Nanobody substitutions against a nuclear transport factor 2 family protein

The binder covers a mostly helical surface, bordered by a short stretch of strand, on a nuclear transport factor 2 family protein from Methanolobus. Charged side chains lie among aromatic and aliphatic ones there.

Target sequence: MNLNRSNRSTEEVFEDHLRLAKELNYKDDMKKNYSEDCIILTTKGKFSGYDGITYLAELLNEELPDAKFEYTNKLVEGNVAFLEWKGEGGNRYVDDGTDSFVIEHGRVVAQTIHYTVKNKSEKI

Starting nanobody: QVQLVESGGGLVQAEGSLRLSCLVSGDTLSRYIMGWYRQAPGKQREFVARILLGGRTEYADSVRGRFTISKDNSKKTLYLQMGSLQPEDTAVYYCRLIGSNTYWGQGTQVTVSS

Co-folded model of the target and the binder:
């Protein structure tokens, strides 16, 4: 238990992460909402810690410049959160975004991420 | 296997310049965020400069305006041009690649005499 840091619930961490992600502010997000030892599993590989978060956030920014995100489904149970999302930026979009989170002691300790980047000319 | 070899360190007088190089073998540069870190005696390793995936650069406040990071994808080399060097820049400098795997070089010593 960390009495000098927010002793936040799973939902509070999850919602703060989503707020900062929508603001495109991964630097504050990772320091507030992630464990330094977090594990992130994606279709692009395995990542960990703040370096992993930096890489994935910068990749997503390159894929969807100045992204606008829509969170289409949010579920929280115990220490687990689930997110479905859409995003668009530049001439590209994502309509199948899916994340899962394990949150312990007020921090994300594990996350999975799946999404497919598509060009807007390929929308149907 | 990915390997990183730094070079270009040495002894230089204050206000002098050095150019560090980091030769990368075993992969292409485009898959990585690439950067320089340094560690002075008795201090923690600290961020110096990096090139993000889209080509944007970031610098620590202590080196902004004096150091320039760049890369040459065809030569698979990351550079750090260091100008206006001061004694507090004395450190071992490490190059780093960040991607689905993260790699460190062995470091090169930079010593700035007053």
């Amino acid at each position: 238990m960390n009495l000098n840091r927010s002793n936040r619930s799973t939902e509070e961490v999850f919602e703060d992460h989503l707020r900062l992600a929508k603001e495109l502010n991964y630097k504050d997000d990772m320091k507030k909402n992630y464990s330094e030892d977090c594990i992130i599993l994606t279709t692009k590989g395995k990542f960990s810690g703040y370096d992993g978060i930096t890489y994935l956030a910068e990749l997503l920014n390159e894929e969807l410049p100045d992204a606008k995100f829509e969170y289409t489904n949010k579920l929280v149970e115990g220490n687990v959160a689930f997110l479905e999302w859409k995003g668009e930026g530049g001439n590209r979009y994502v309509d199948d975004g899916t994340d899962s989170f394990v949150i312990e002691h007020g921090r994300v300790v594990a996350q999975t991420i799946h999404y497919t980047v598509k060009n807007k000319s390929e929308k149907i | 296997q990915v390997q990183l070899v730094e070079s270009g360190g040495g002894l230089v007088q204050a206000e002098g310049s050095l150019r560090l190089s980091c030769l990368v073998s075993g992969d292409t540069l485009s898959r990585y965020i690439m950067g320089w870190y340094r560690q002075a005696p008795g201090k923690q390793r600290e961020f110096v400069a990096r090139i993000l995936l889209g080509g944007r650069t970031e610098y620590a406040d202590s080196v902004r305006g004096r150091f320039t990071i760049s890369k040459d994808n065809s030569k698979k080399t990351l550079y750090l041009q260091m100008g206006s060097l001061q004694p507090e820049d004395t450190a071992v400098y490490y190059c780093r690649l960040i991607g689905s795997n993260t790699y460190w070089g062995q470091g090169t010593q930079v010593t700035v005499s007053s």

Numbering is sequential along each chain and follows no antibody scheme. Both chains have an E58. At the start, the binder's CDR1 and CDR2 loops meet the target helix around Y55 and E58, while CDR3 reaches target D51 and F47. However plausible, all structures and binding effects here are predictions, not measurements. Each trial modifies the best design so far, called the parent.

1. Problem: What do L52N in CDR2 and N101T in CDR3 do together? Solution: The pair scores above the starting design and is carried forward. Binder N52 rests against target E58 as the leucine does, and position 101 has no stable contact before or after. Binder R50 gains a hydrogen bond to target Y26 and a salt bridge to target E58, while binder T102 gains a hydrogen bond to target D51. A polar amide may suit these charged surroundings better than leucine, but neither substitution is tested alone.

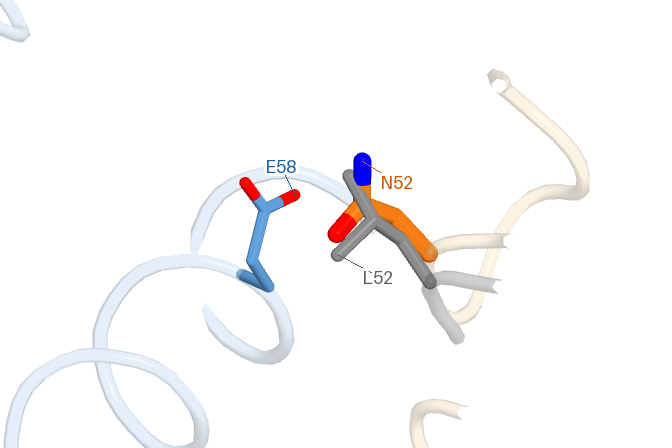
L52N beside target E58, with the old side chain gray, the new one orange and the target blue. These views use one predicted model apiece and draw its polar contacts as dashes; the text counts only contacts that most of the models share.

2. Problem: How does the binder fare with N52E and S100G? Solution: It scores far below the parent. Binder N52 and S100 touch target E58 and F47 in the parent, but the variant cannot be placed reliably. Repulsion between glutamates or a looser CDR3 could be responsible.

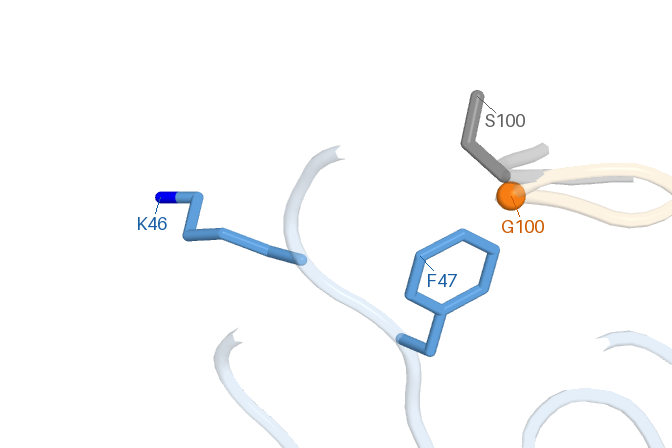
S100G near target K46 and F47, with the variant laid onto the parent's pose.

3. Problem: What follows from T102V in CDR3? Solution: The variant scores about level with the parent and is not kept. Valine replaces threonine's hydroxyl with a methyl group, so the hydrogen bond to target D51 becomes a packing contact. The two interactions seem roughly interchangeable here.

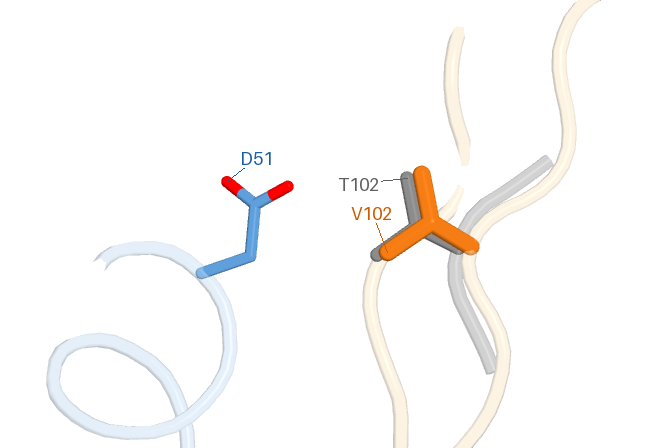
T102V beside target D51.

4. Problem: Does I33L in CDR1 make a difference? Solution: It scores below the parent. Both isomers lie against target T54, Y55 and E58, but with leucine the hydrogen bond from binder T102 to target D51 disappears. Moving the side chain's branch point may shift how the binder sits on the helix.

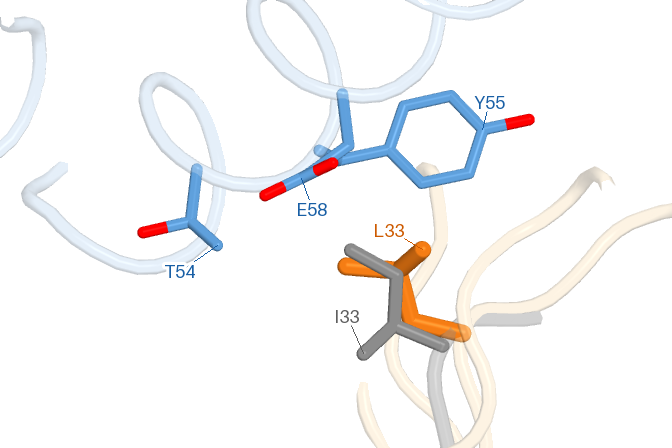
I33L with target T54, Y55 and E58.

5. Problem: What about G55S in CDR2 with S100A in CDR3? Solution: The result is about even, and the parent stays. Binder position 55 makes no lasting contact either way, and A100 meets target F47 as serine does. The serine hydroxyl therefore appears dispensable.

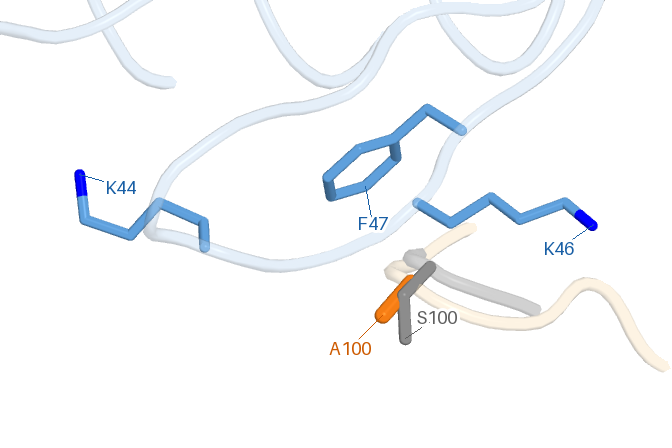
S100A near target K44, K46 and F47.

6. Problem: What is the effect of M34A in CDR1? Solution: This design scores above the parent and replaces it. Neither methionine nor alanine has a steady contact with the target, so the contacts do not explain the gain. An indirect effect on the loop carrying binder I33 is possible.

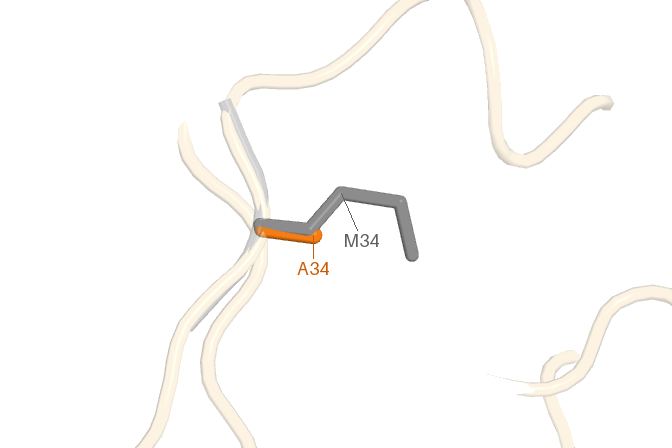
M34A, with no target residue close enough to be drawn.

7. Problem: How does CDR3 respond to I98K and G99M? Solution: The pair scores far below the parent. Before the change, binder I98 leans on target D51, and G99 grazes target F47 and Y55. Afterward, no dependable binding arrangement emerges. Although lysine could in principle pair with aspartate, there may be too little room for the longer side chains.

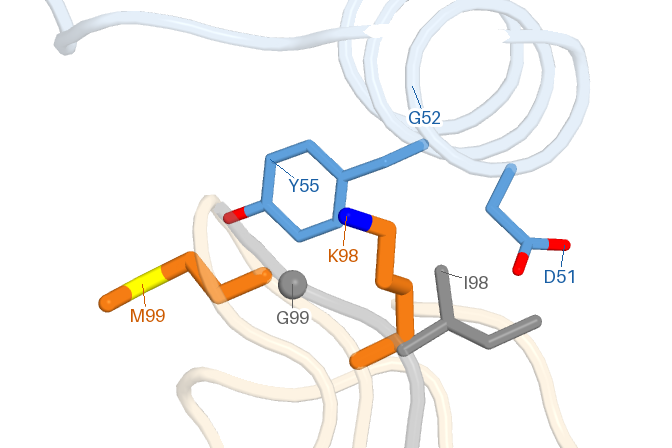
I98K and G99M with target D51, G52 and Y55.

8. Problem: Where do L53F and R56K in CDR2 leave the design? Solution: It scores below the parent. Binder L53 contacts target Y55 and L59, and phenylalanine adds target E58 and E62. Binder K56 keeps arginine's salt bridge to target E58, but binder R50 loses its own. Broader contact between a ring and acidic residues may not repay that loss, though either substitution could be at fault.

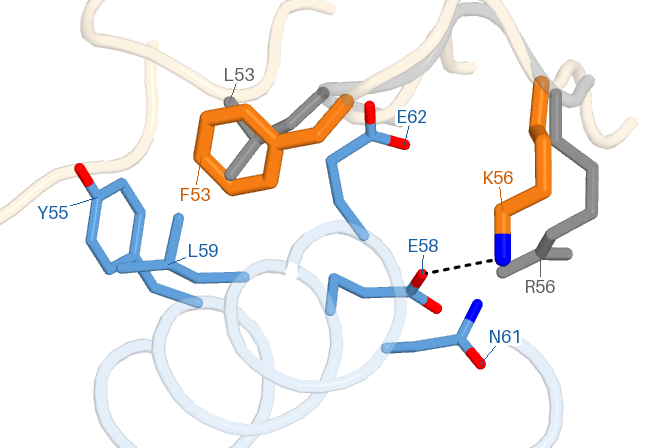
L53F and R56K with target Y55, E58, L59, N61 and E62.

9. Problem: What happens with L53Y and G54H? Solution: Together they score far below the parent. Binder L53 sits on target Y55 and L59 in the parent, with G54 just brushing target E62, whereas the variant's placement is uncertain. Two adjacent rings may crowd this turn of CDR2.

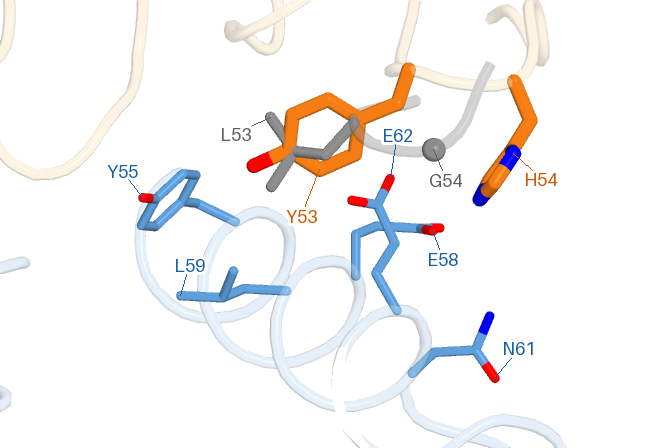
L53Y and G54H near target Y55, E58, L59, N61 and E62.

10. Problem: How does N52F compare with the parent? Solution: It scores below it. Phenylalanine still touches target E58, but binder R50 loses its bonds to target Y26 and E58, along with its proximity to the like-charged target K27. The ring probably displaces the arginine, costing more than any relief from repulsion returns.

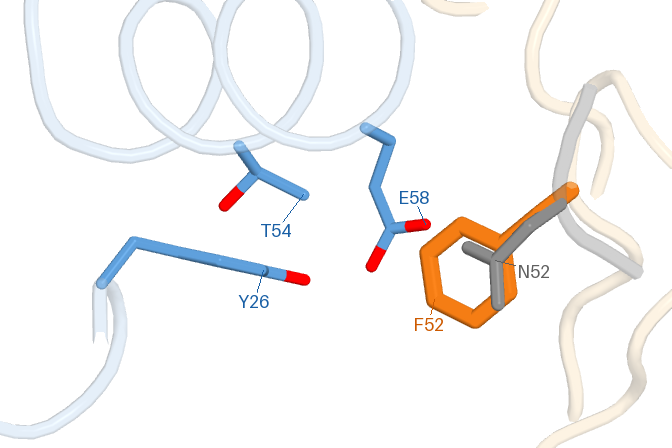
N52F with target Y26, T54 and E58.

11. Problem: What comes of combining I98R and S100W? Solution: The combination scores far below the parent. The contacts of binder I98 with target D51 and binder S100 with target F47 give way to a complex that cannot be modelled with confidence. As in trial 7, a long cation at 98 arrives with added bulk nearby, so their effects cannot be separated.

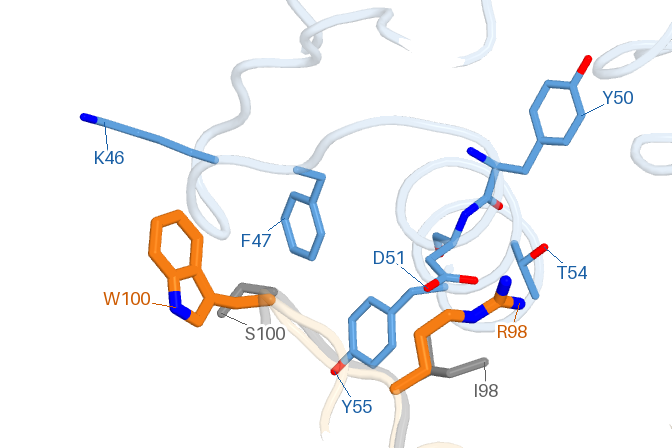
S100W and I98R laid onto the parent's pose, with target K46, F47, Y50, D51, T54 and Y55.

12. Problem: How do N52I and S100R perform? Solution: This variant scores far below the parent. Binder I52 still meets target E58, and R100 retains the contact with target F47 while adding a hydrogen bond to the backbone of target K44. These contacts do not account for the drop. A nonpolar group beside glutamate, or arginine near the target's lysines, may carry a cost.

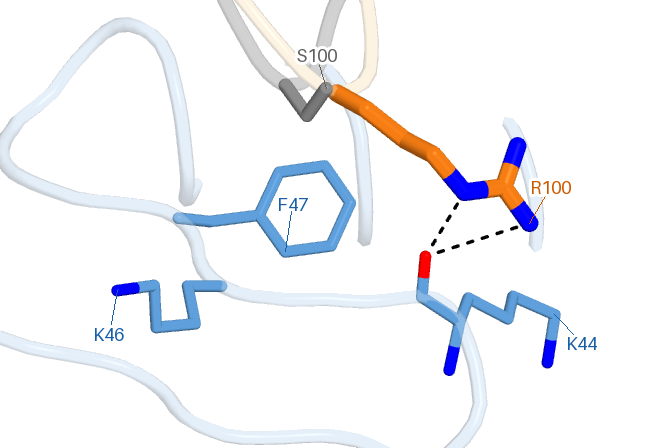
S100R with target K44, K46 and F47.

13. Problem: What does I33F do in CDR1? Solution: It scores far below the parent. Isoleucine fits against target T54, Y55 and E58, while phenylalanine leaves the binder without a convincing position. Taken with I33L, this suggests that shape matters here beyond hydrophobicity alone.

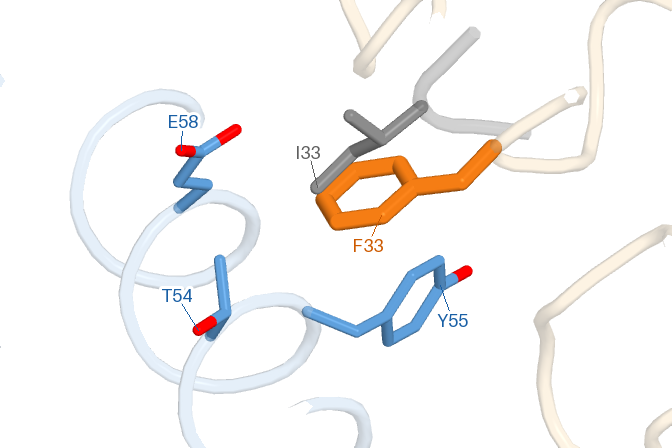
I33F beside target T54, Y55 and E58.

14. Problem: What results from G54K in CDR2? Solution: The design scores far below the parent. Glycine only skims target E62, whereas lysine lies against target N61 and E62. Binder R50 loses its bonds to target Y26 and E58, and the E58 side chains of the two proteins move apart. The turn may need glycine's small size or backbone freedom.

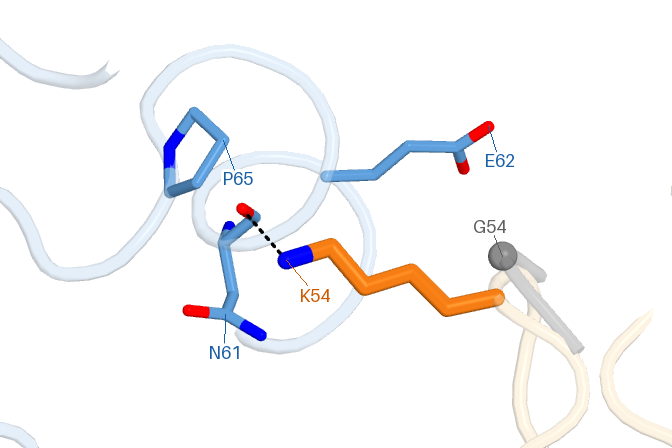
G54K with target N61, E62 and P65.

15. Problem: How does T102V fare now that the parent carries M34A? Solution: It scores above the parent and is carried forward. As in trial 3, the hydrogen bond to target D51 becomes a packing contact. The two backgrounds differ only at binder position 34, so the effect may depend on that residue, but the contacts do not show why.

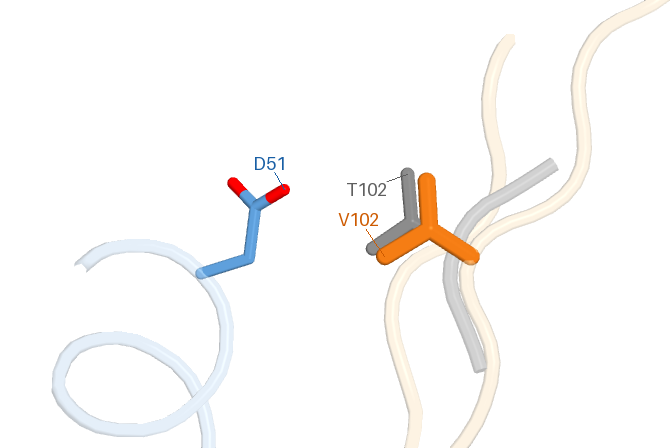
T102V next to target D51.

16. Problem: What does G54R bring? Solution: Arginine scores far below the parent's glycine. A glancing contact with target E62 becomes packing against target N61 and E62, plus a hydrogen bond to N61. As with lysine, the added contacts may come at the price of a strained turn.

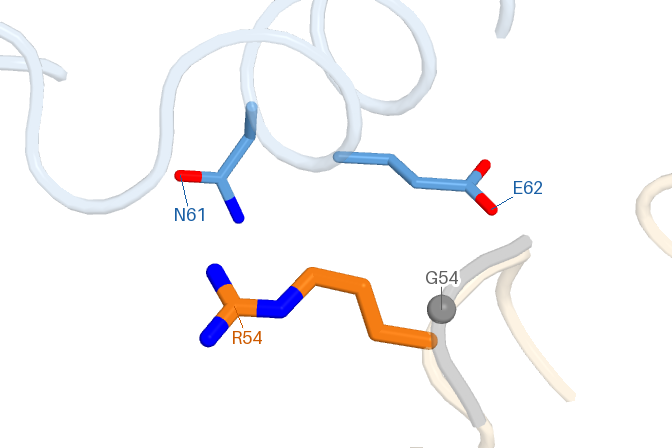
G54R with target N61 and E62.

17. Problem: What if the binder's CDR2 takes E58K? Solution: The charge reversal scores far below the parent. Binder E58 forms a salt bridge with target K27, despite lying near target E58. Lysine removes the acidic pairing but puts a positive charge beside K27, which suggests that the salt bridge matters more.

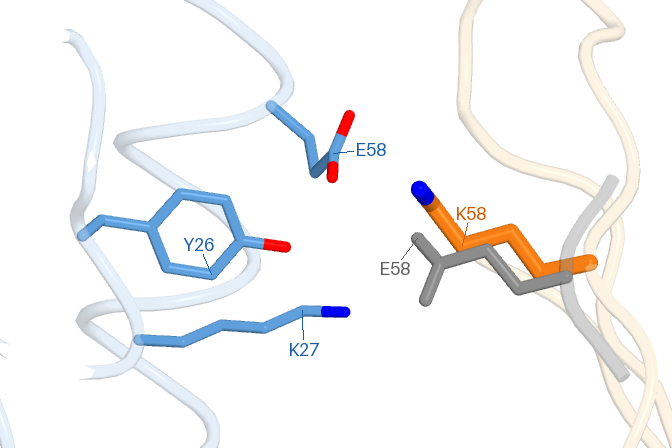
Binder E58K with target Y26, K27 and E58.

18. Problem: What difference does N52Q make? Solution: It scores far below the parent. Glutamine keeps the amide and the contact with target E58, yet binder R50 loses its bonds to target Y26 and E58 and moves away from target K27. One extra methylene appears enough to disturb this arrangement.

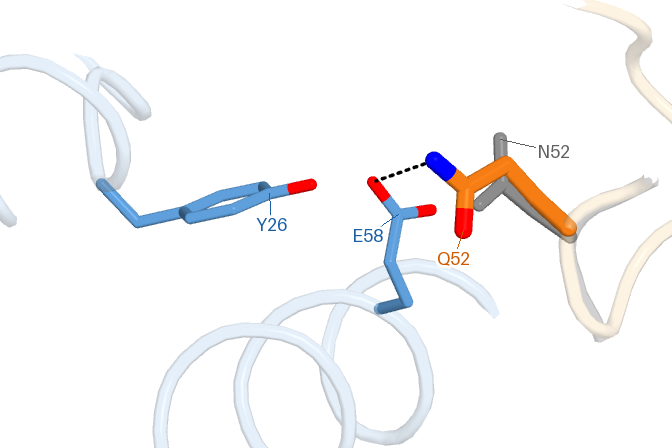
N52Q beside target Y26 and E58.

The best design overall comes from trial 15 and carries M34A, L52N, N101T and T102V. It scores far above the starting nanobody, and its interface is predicted with confidence.

Final sequence: QVQLVESGGGLVQAEGSLRLSCLVSGDTLSRYIAGWYRQAPGKQREFVARINLGGRTEYADSVRGRFTISKDNSKKTLYLQMGSLQPEDTAVYYCRLIGSTVYWGQGTQVTVSS

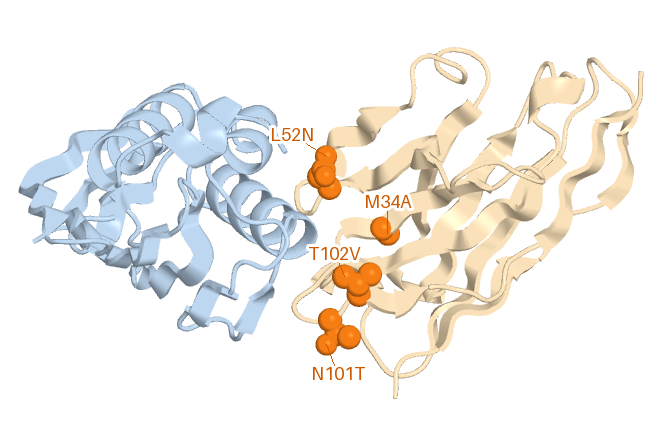
The whole final complex, with the target pale blue, the binder pale orange and the side chains that differ from the start as orange spheres.

Against this target, the predictions favor moderately sized aliphatic side chains on the helix. Binder I33 covers target T54, Y55 and E58, and binder L53 covers target Y55 and L59, with a backbone hydrogen bond from binder R31 also holding Y55. Complementary charges surround them: binder R50 and R56 pair with target E58, binder E58 with target K27, and binder R96 with target D51. Asparagine is the preferred residue among those tried at binder position 52, perhaps because it is polar and short enough to let R50 reach target Y26 and E58.

In CDR3, the predictions favor binder I98 against target D51 and a small residue, serine or alanine, at 100 against target F47. Alanine is preferred at binder position 34, and with it valine at 102, although the contacts explain neither preference.

The predictions disfavor leucine or phenylalanine at binder position 33, longer side chains at 52, large replacements for G54 and a positive charge at 58. Aromatic rings at 53 and long or bulky residues at 98 to 100 also fare poorly, though only in paired substitutions. On this surface, extra contacts from a larger side chain repeatedly fail to improve predicted binding.